The target is a Phage MuF C-terminal domain-containing protein from Flavobacteriaceae.

Target sequence: MSEEAFPGPIQVPLSIAKEWEKRYQDDTTVEDSKNKVKSYLIPRESLEKVLQLNTEAVRAYIGINDQNEKTLLFVGAQYDKETGKYIDVYGQSSQQNKSAESAEDVVYDGTRPSPPY

Starting design, the binder: MERPSILIMGDNRLRFELEDRDGSVRSVEGEDMSLDEMMEFFSMIMAADDDTLMEAAAAFFARRRS

Predicted structure:
Amino acid sequence: MSEEAFPGPIQVPLSIAKEWEKRYQDDTTVEDSKNKVKSYLIPRESLEKVLQLNTEAVRAYIGINDQNEKTLLFVGAQYDKETGKYIDVYGQSSQQNKSAESAEDVVYDGTRPSPPY
Amino acid sequence: MERPSILIMGDNRLRFELEDRDGSVRSVEGEDMSLDEMMEFFSMIMAADDDTLMEAAAAFFARRRS
């Protein structure tokens, strides 16, 4: 019924992104059907949003979304001299609905499978 | 289980990391990556089996130096 223009929504709440990442880490059934996917498209908007965080680097994690598709999850990454590691930096959403406990941490969904996209 | 991630750094560098549960990290990286090469790397990672990711990343970076 609904038609979604590519890429559709690209923000993912951090808590959901963590569920997607854990789904990938736990899922031994990430399927052999990956041979049907020729490539993954990275939406320009996702890259633009993560770059707006102005961190020194960008980090991508792998997750499985609610459509059972492998995806990349972009966050900013800022070098921390104390630990010697790049620390994750999240985006912020401006939720205006009833779940308006101020801005939430968000992650940017960085891929769409091709086909069909 | 190891936690894979890809770090996109300045100066056209890409690093693939695997973090173990104890926080230790194995990594391989490439320098002087073009945008096309980075997109090829992402495509390869998304297509690879999850238990071969480190070997695939290492092979990718090794063969681009030819």
């Amino acid at each position: 019924m609904s038609e979604e223009a590519f890429p559709g929504p690209i923000q993912v709440p951090l808590s959901i992104a963590k569920e997607w990442e854990k789904r990938y880490q736990d899922d031994t059934t990430v399927e052999d059907s990956k041979n049907k996917v020729k490539s993954y498209l990275i939406p320009r908007e996702s890259l633009e949003k993560v770059l707006q965080l102005n961190t020194e680097a960008v980090r991508a994690y792998i997750g499985i979304n609610d459509q059972n598709e492998k995806t990349l999850l972009f966050v900013g990454a800022q070098y921390d001299k104390e630990t010697g590691k790049y620390i994750d930096v999240y985006g912020q959403s401006s939720q205006q609905n009833k779940s308006a406990e101020s801005a939430e941490d968000v992650v940017y969904d960085g891929t769409r499978p091709s086909p069909p996209y | 289980m190891e936690r894979p991630s890809i770090l996109i750094m300045g100066d056209n560098r890409l690093r693939f990391e695997l973090e173990d549960r104890d926080g230790s990290v194995r990594s391989v990286e490439g320098e002087d990556m073009s945008l096309d090469e980075m997109m090829e790397f992402f495509s390869m990672i998304m297509a690879a089996d999850d238990d071969t990711l480190m070997e695939a990343a290492a092979a990718f970076f090794a063969r681009r130096r030819s």

Every structure and binding effect described here is a model prediction, so experiments might show something different.

## Mutant 1: G23->W

The thing to know about G23->W is that it was predicted to weaken the interaction with the target, and by a large margin. The parent here was the starting design. Its G23 sat on strand 3 of the binder, making only marginal contact with the target's K85. With tryptophan there, the model no longer settled on a reliable placement of the binder, so there were no new contacts to read. So little contact was at stake that its loss hardly explains the drop. One possible reason is that swapping the smallest residue for the largest was hard to accommodate. The parent stayed as it was.

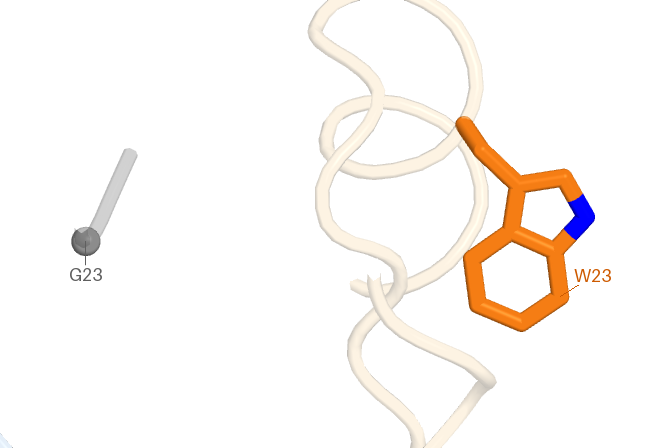
G23->W in the binder, laid onto the parent's pose, with the old side chain in gray and the new one in orange; no target residue, which would be blue, is close enough to be drawn. These views use one predicted model apiece and draw its polar contacts as dashes; the text goes by what most predictions agree on, which may be fewer bonds.

## Mutant 2: L7->A

Basically, L7->A was predicted to push binding sharply downward. L7 lay on the binder's first strand, where its side chain rested against the target's A57, R59 and Y86. Alanine is also nonpolar, but much smaller. The likely problem is that it left too little surface to cover those three residues. The modelled complex lost its dependable pose, and the starting design remained the parent.

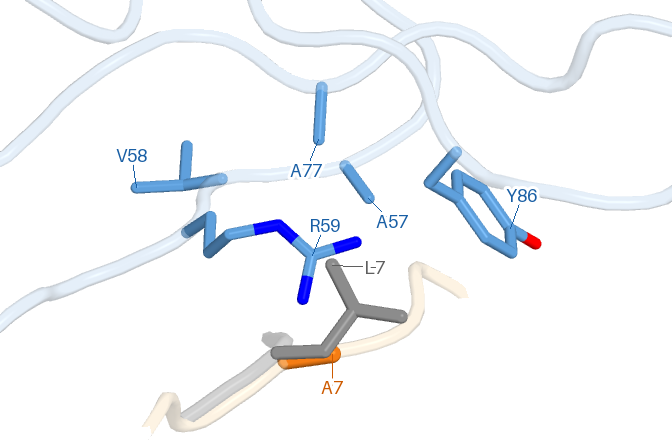
L7->A in the binder, laid onto the parent's pose, near the target's A57, R59 and Y86.

## Mutant 3: L7->F + A48->Y + D50->Q

Checked in silico, L7->F + A48->Y + D50->Q looked like a serious binder downgrade. In the parent, L7 covered the target's A57, R59 and Y86. A48, in a loop, used its backbone to hydrogen-bond to the target's K70, and D50, in the same loop, lay against the target's Y24. None of these contacts could be followed into the mutant, because its predicted placement was unreliable. Phenylalanine is bulkier than leucine and glutamine lacks aspartate's charge, but three mutations arrived together and the result can't be pinned on any one of them. The parent was kept.

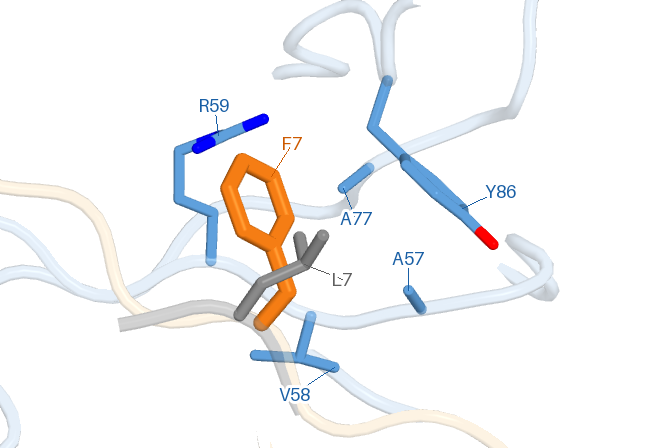
L7->F in the binder, laid onto the parent's pose, near the target's A57, R59 and Y86.

## Mutant 4: R3->W + D49->W + D50->Y

Once R3->W + D49->W + D50->Y was introduced, the binder was predicted to become a much weaker one. R3, on the first strand, had packed against the target's E21 and Y61 and formed a salt bridge with E21. D50 touched the target's Y24, while D49 had no lasting contact. Tryptophan is uncharged, so it could not have replaced the salt bridge, which may be part of the story. Still, the three mutations weren't separated, and the model gave no trustworthy pose to compare. The starting design stayed the parent.

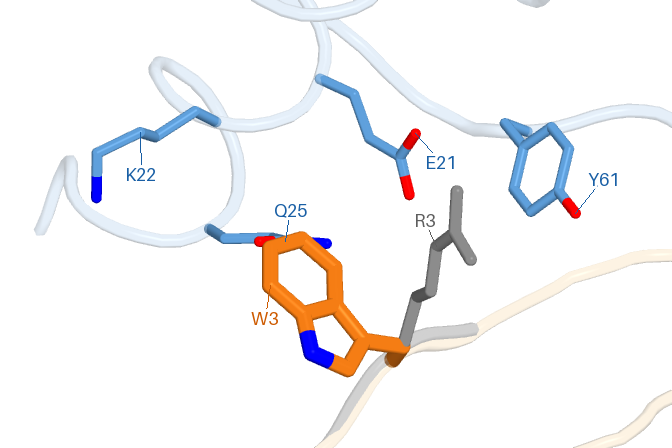
R3->W in the binder, laid onto the parent's pose, near the target's E21, Q25 and Y61.

## Mutant 5: I8->V + F42->R + A48->H

When I8->V + F42->R + A48->H was applied, contact with the target was expected to weaken greatly. I8, on the first strand, paired backbone to backbone with the target's V58 and also packed against it. F42, on the helix, covered the target's I42 and L72, and A48 offered its backbone hydrogen bond to K70. The most drastic change in chemistry was at position 42, where a positive charge replaced an aromatic ring facing two nonpolar residues. That made it a reasonable suspect, but this mutant alone couldn't settle the matter, since the binder's placement was lost. The parent didn't change.

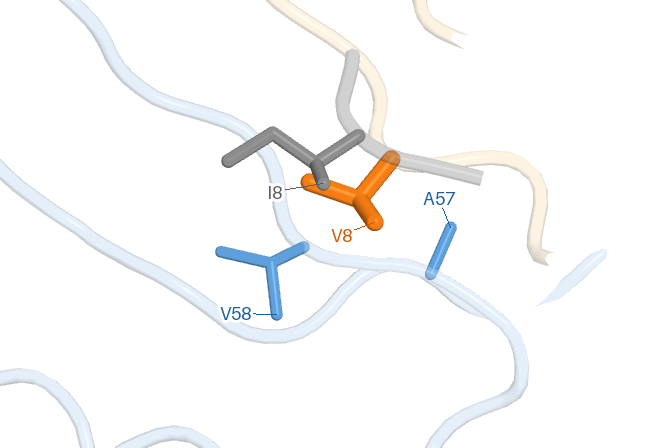
I8->V in the binder, laid onto the parent's pose, near the target's A57 and V58.

## Mutant 6: F42->R

The thing to know about F42->R is that, by itself, it was predicted to weaken the interaction with the target severely. This isolated one mutation from the previous mutant and showed that it was enough to cause a large loss. F42 had rested on the target's I42 and L72. Arginine's charge is probably poorly suited to that nonpolar surface. Again no confident arrangement emerged, and the starting design remained the parent.

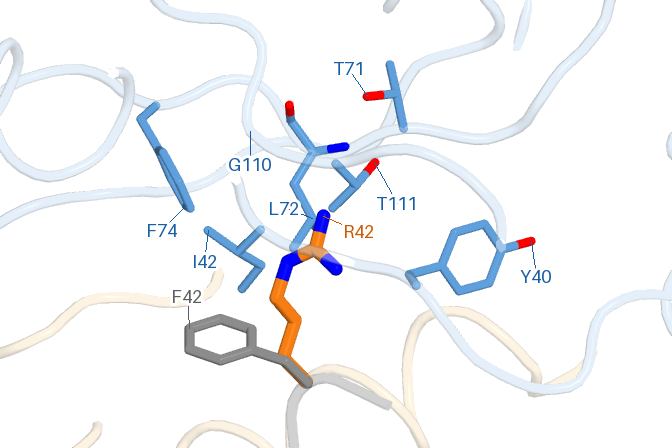
F42->R in the binder, laid onto the parent's pose, near the target's I42, L72 and F74.

## Mutant 7: F42->M

Basically, F42->M was predicted to push binding upward. At the same helix position, methionine kept the contacts that phenylalanine had made with the target's I42 and L72. It is nonpolar like phenylalanine but more flexible, which may have let it settle better against the two residues. The listed contacts were the same before and after, so they don't show where the gain came from. This mutant became the new parent.

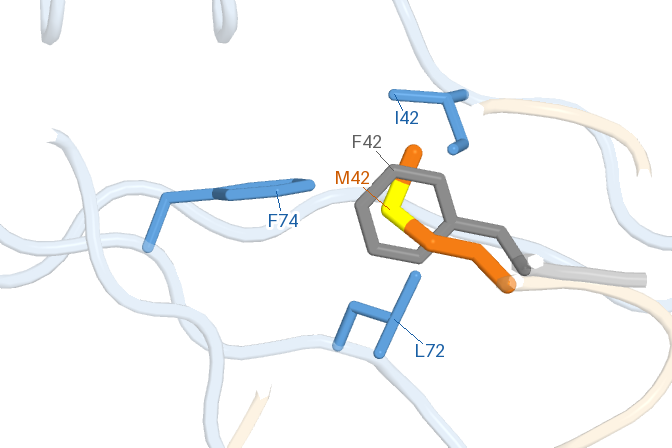
F42->M in the binder, near the target's I42, L72 and F74.

## Mutant 8: M1->S + G10->P + M46->L

Checked in silico, M1->S + G10->P + M46->L looked like a binder upgrade over the F42->M parent. At the start of the chain, M1 had packed against the target's Q25; S1 instead used its side chain to hydrogen-bond to Q25's backbone. On the first strand, G10 had only grazed the target's E56, whereas P10 packed against it. On the helix, L46 kept its predecessor's packing on the target's Y40, I62, T71 and L72, as well as the backbone hydrogen bond to K70, but gave up packing on K70. P4, which wasn't mutated, also gained contact with I62. The extra contacts may have helped, though the credit has to be shared among three mutations. All three were carried forward into the new parent.

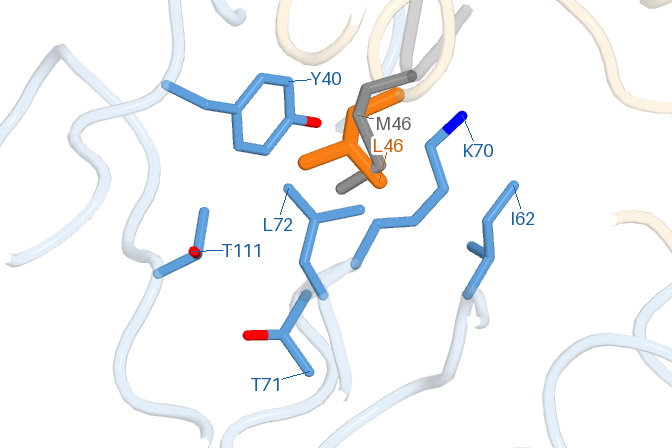
M46->L in the binder, near the target's Y40, I62, K70, T71 and L72.

## Mutant 9: P4->F

Once P4->F was introduced, the binder was predicted to become a weaker one. P4, on the first strand, had packed against the target's Y24 and I62. F4 lost both contacts and only brushed Y61. Phenylalanine is larger, and a likely reading is that it didn't fit the space proline had filled. More aromatic surface did not mean more contact here. The parent from the previous round was kept.

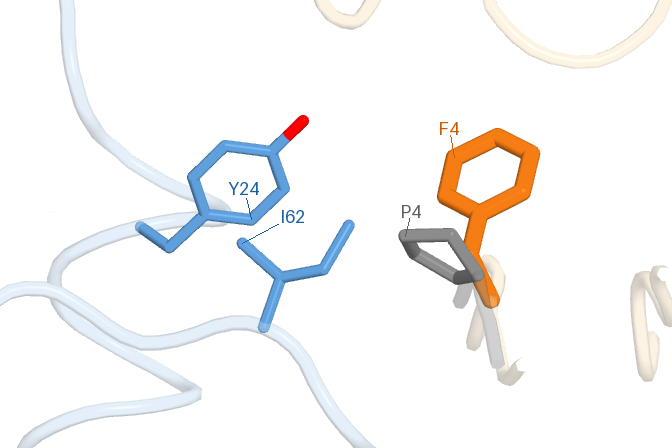
P4->F in the binder, near the target's Y24 and I62.

## Mutant 10: L46->W

When L46->W was applied, contact with the target was expected to weaken drastically. L46 sat on the helix among the target's Y40, I62, T71 and L72, with its backbone hydrogen-bonded to K70. Tryptophan is nonpolar enough for such surroundings but far bulkier, so crowding is the likely trouble. The model couldn't place this mutant reliably, and the parent stood.

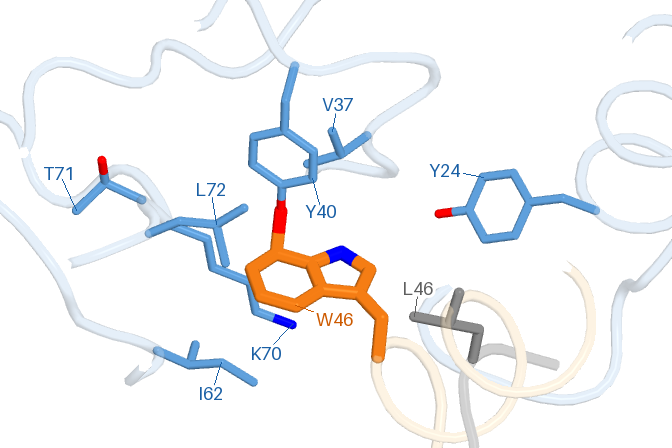
L46->W in the binder, near the target's Y40, I62, K70, T71 and L72.

## Mutant 11: L7->P

The thing to know about L7->P is that it was predicted to weaken the interaction with the target by a large amount. Leucine had covered the target's A57, R59 and Y86 from the first strand. Proline is nonpolar too, but smaller and more rigid, so it probably couldn't provide the same cover. No dependable pose came out of the prediction, and the parent was retained.

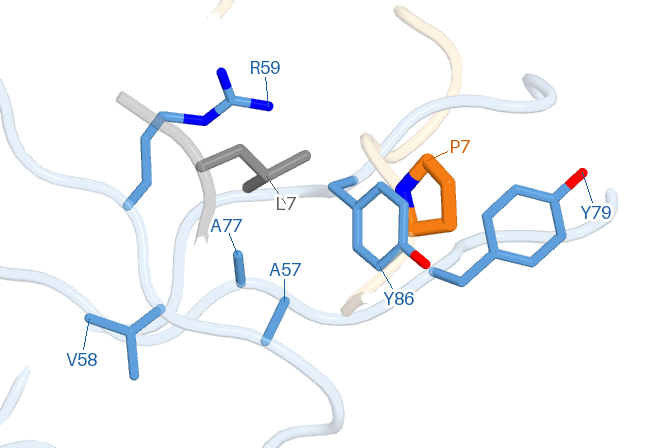
L7->P in the binder, laid onto the parent's pose, near the target's A57, R59 and Y86.

## Mutant 12: I8->L + I45->M + A47->F

Basically, I8->L + I45->M + A47->F was predicted to push binding nowhere much. L8 kept the backbone pairing with the target's V58 but lost the side-chain packing on it. On the helix, M45 gave up a marginal touch on I62. F47, where alanine had only skimmed Y40 and K70, now packed against the target's V37, K38, S39 and Y40. The new aromatic contact may have offset the lost ones, but the mutations weren't tested apart. With no clear gain, the parent was left in place.

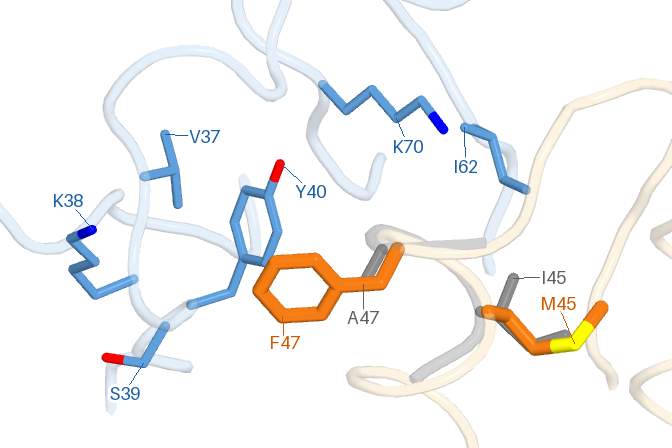
A47->F and I45->M in the binder, near the target's V37, K38, S39, Y40 and I62.

## Mutant 13: L7->Q

Checked in silico, L7->Q looked like a binder downgrade. Glutamine is close to leucine in size but polar, which probably suits this spot less well. Q7 still packed against the target's R59 but let go of A57 and Y86. Two other binder residues lost their hold on R59 as well: S5 its hydrogen bond and E17 its salt bridge. D50 gained a hydrogen bond to Y24 and a salt bridge with K70, yet these didn't make up the difference. The parent was kept.

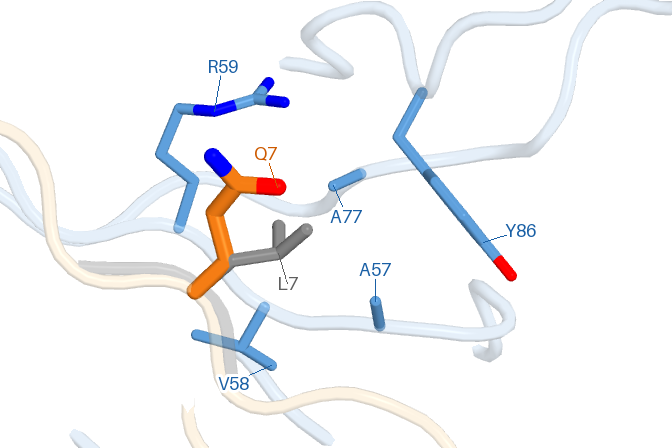
L7->Q in the binder, near the target's A57, R59 and Y86.

## Mutant 14: L7->W + S43->T + L46->V

Once L7->W + S43->T + L46->V was introduced, the binder was predicted to become a far weaker one. L7 had covered A57, R59 and Y86 on the target, and L46 had covered Y40, I62, T71 and L72. S43, on the helix, had hydrogen-bonded through its side chain to Y40's backbone. Threonine retains a hydroxyl, so the size changes at 7 and 46 look like likelier causes, but nothing here separates them. The pose was not reliable, and the parent stayed.

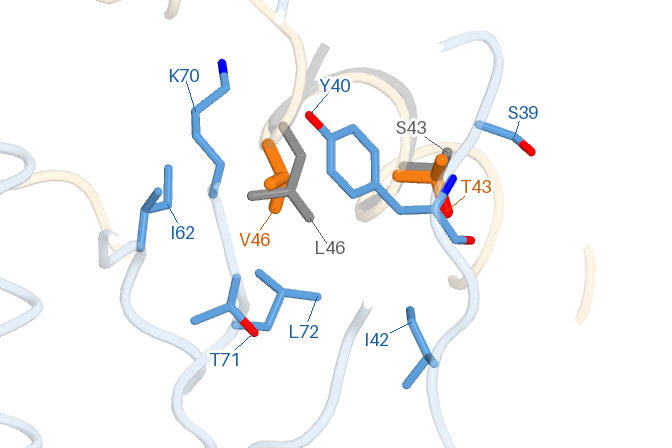
L46->V and S43->T in the binder, laid onto the parent's pose, near the target's Y40, I62, K70, T71 and L72.

## Mutant 15: L7->W + P10->V + D49->S

When L7->W + P10->V + D49->S was applied, contact with the target was expected to weaken heavily. The parent's L7 packed against the target's A57, R59 and Y86, its P10 against E56, and its D49 only grazed V30. Tryptophan's bulk at position 7 is a plausible cause, though the other two mutations can't be cleared. The model again found no arrangement it could trust, so the parent was unchanged.

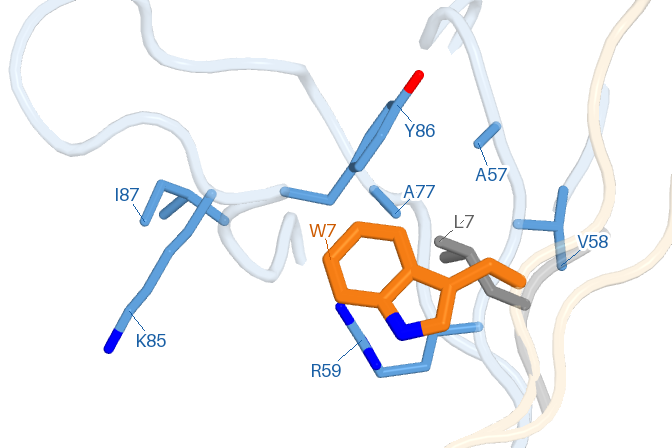
L7->W in the binder, laid onto the parent's pose, near the target's A57, R59 and Y86.

## Mutant 16: E2->R

The thing to know about E2->R is that it was predicted to weaken the interaction with the target. E2, in the loop at the start of the chain, barely reached the target's Q25, and R2 did much the same. The mutation reversed the charge, but the contacts don't explain why that should matter. The parent was kept.

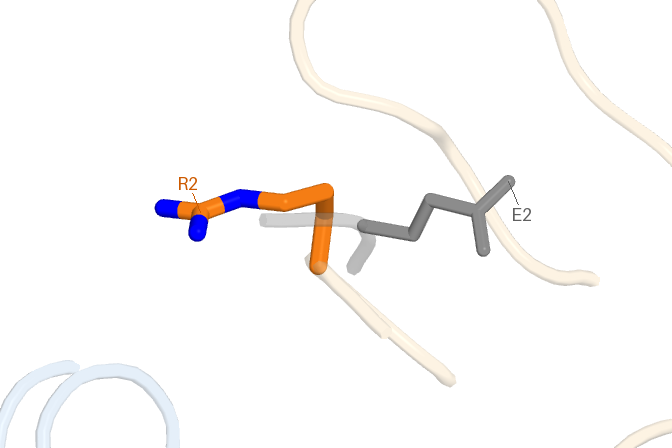
E2->R in the binder; no target residue is close enough to be drawn.

## Mutant 17: L7->F + M39->Q + L46->M

Basically, L7->F + M39->Q + L46->M was predicted to push binding far downward. This time the contacts could be read. F7 still packed against the target's R59 and Y86, but exchanged A57 for A77. Q39 lost the helix contact that M39 had made with I42, perhaps because glutamine is polar. M46 kept L46's contacts and added packing on K70. Elsewhere, D50 gained a hydrogen bond to Y24, while S5 lost its hydrogen bond to R59 and E17 its salt bridge with the same residue. The share of each mutation is unknown. The parent stood.

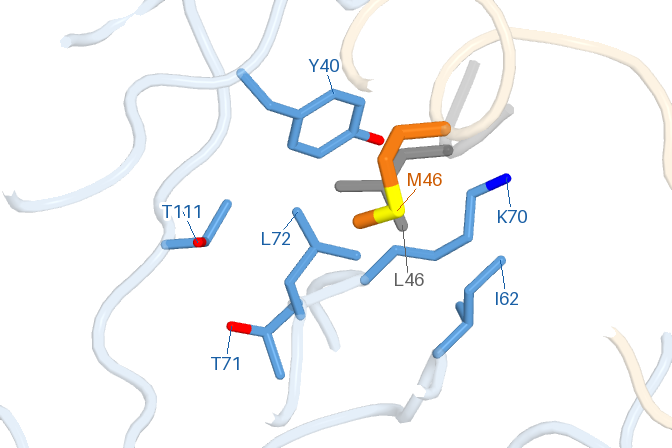
L46->M in the binder, near the target's Y40, I62, K70, T71 and L72.

## The best design

The overall best was the parent set by mutant 8, carrying M1->S, G10->P, F42->M and M46->L. It was predicted to bind far better than the starting design.

Final design: SERPSILIMPDNRLRFELEDRDGSVRSVEGEDMSLDEMMEFMSMILAADDDTLMEAAAAFFARRRS

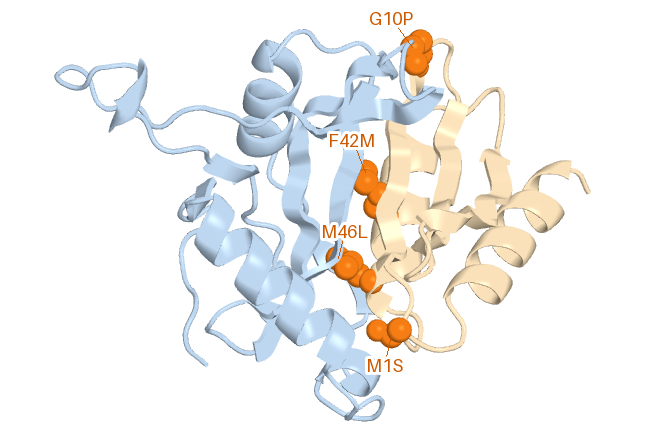
The whole final complex, with the target in pale blue, the binder in pale orange, and the side chains that differ from the start as orange spheres.

## What this target wants from a binder

The predictions favor a binder whose first strand pairs with the target's edge and whose helix covers a nonpolar patch beside it. On the strand, I6 and I8 pair through their backbones with the target's A60 and V58. Position 7 is the most demanding: leucine was best, while the smaller alanine and proline and the polar glutamine each lost ground alone. Phenylalanine and tryptophan appeared only in losing combinations, so the case against them is weaker. Position 4 favors compact proline over phenylalanine.

At the helix, position 42 needs a flexible nonpolar side chain against I42 and L72. Methionine was favored over phenylalanine, and arginine was strongly disfavored. Position 46 favors a mid-sized nonpolar residue: leucine arrived in a successful combination, tryptophan failed alone, and valine and methionine remain unresolved because they were tested alongside other mutations.

Charge appears useful where it has a partner, as with R3 beside the target's E21 and E17 beside its R59, though neither pairing was tested in isolation. S1 and P10 also came with a gain, but a shared one. The main things to avoid are a charge against the nonpolar patch, oversized side chains in fitted spots, and trusting contacts alone: G23->W and E2->R both lost ground where the binder hardly touched the target.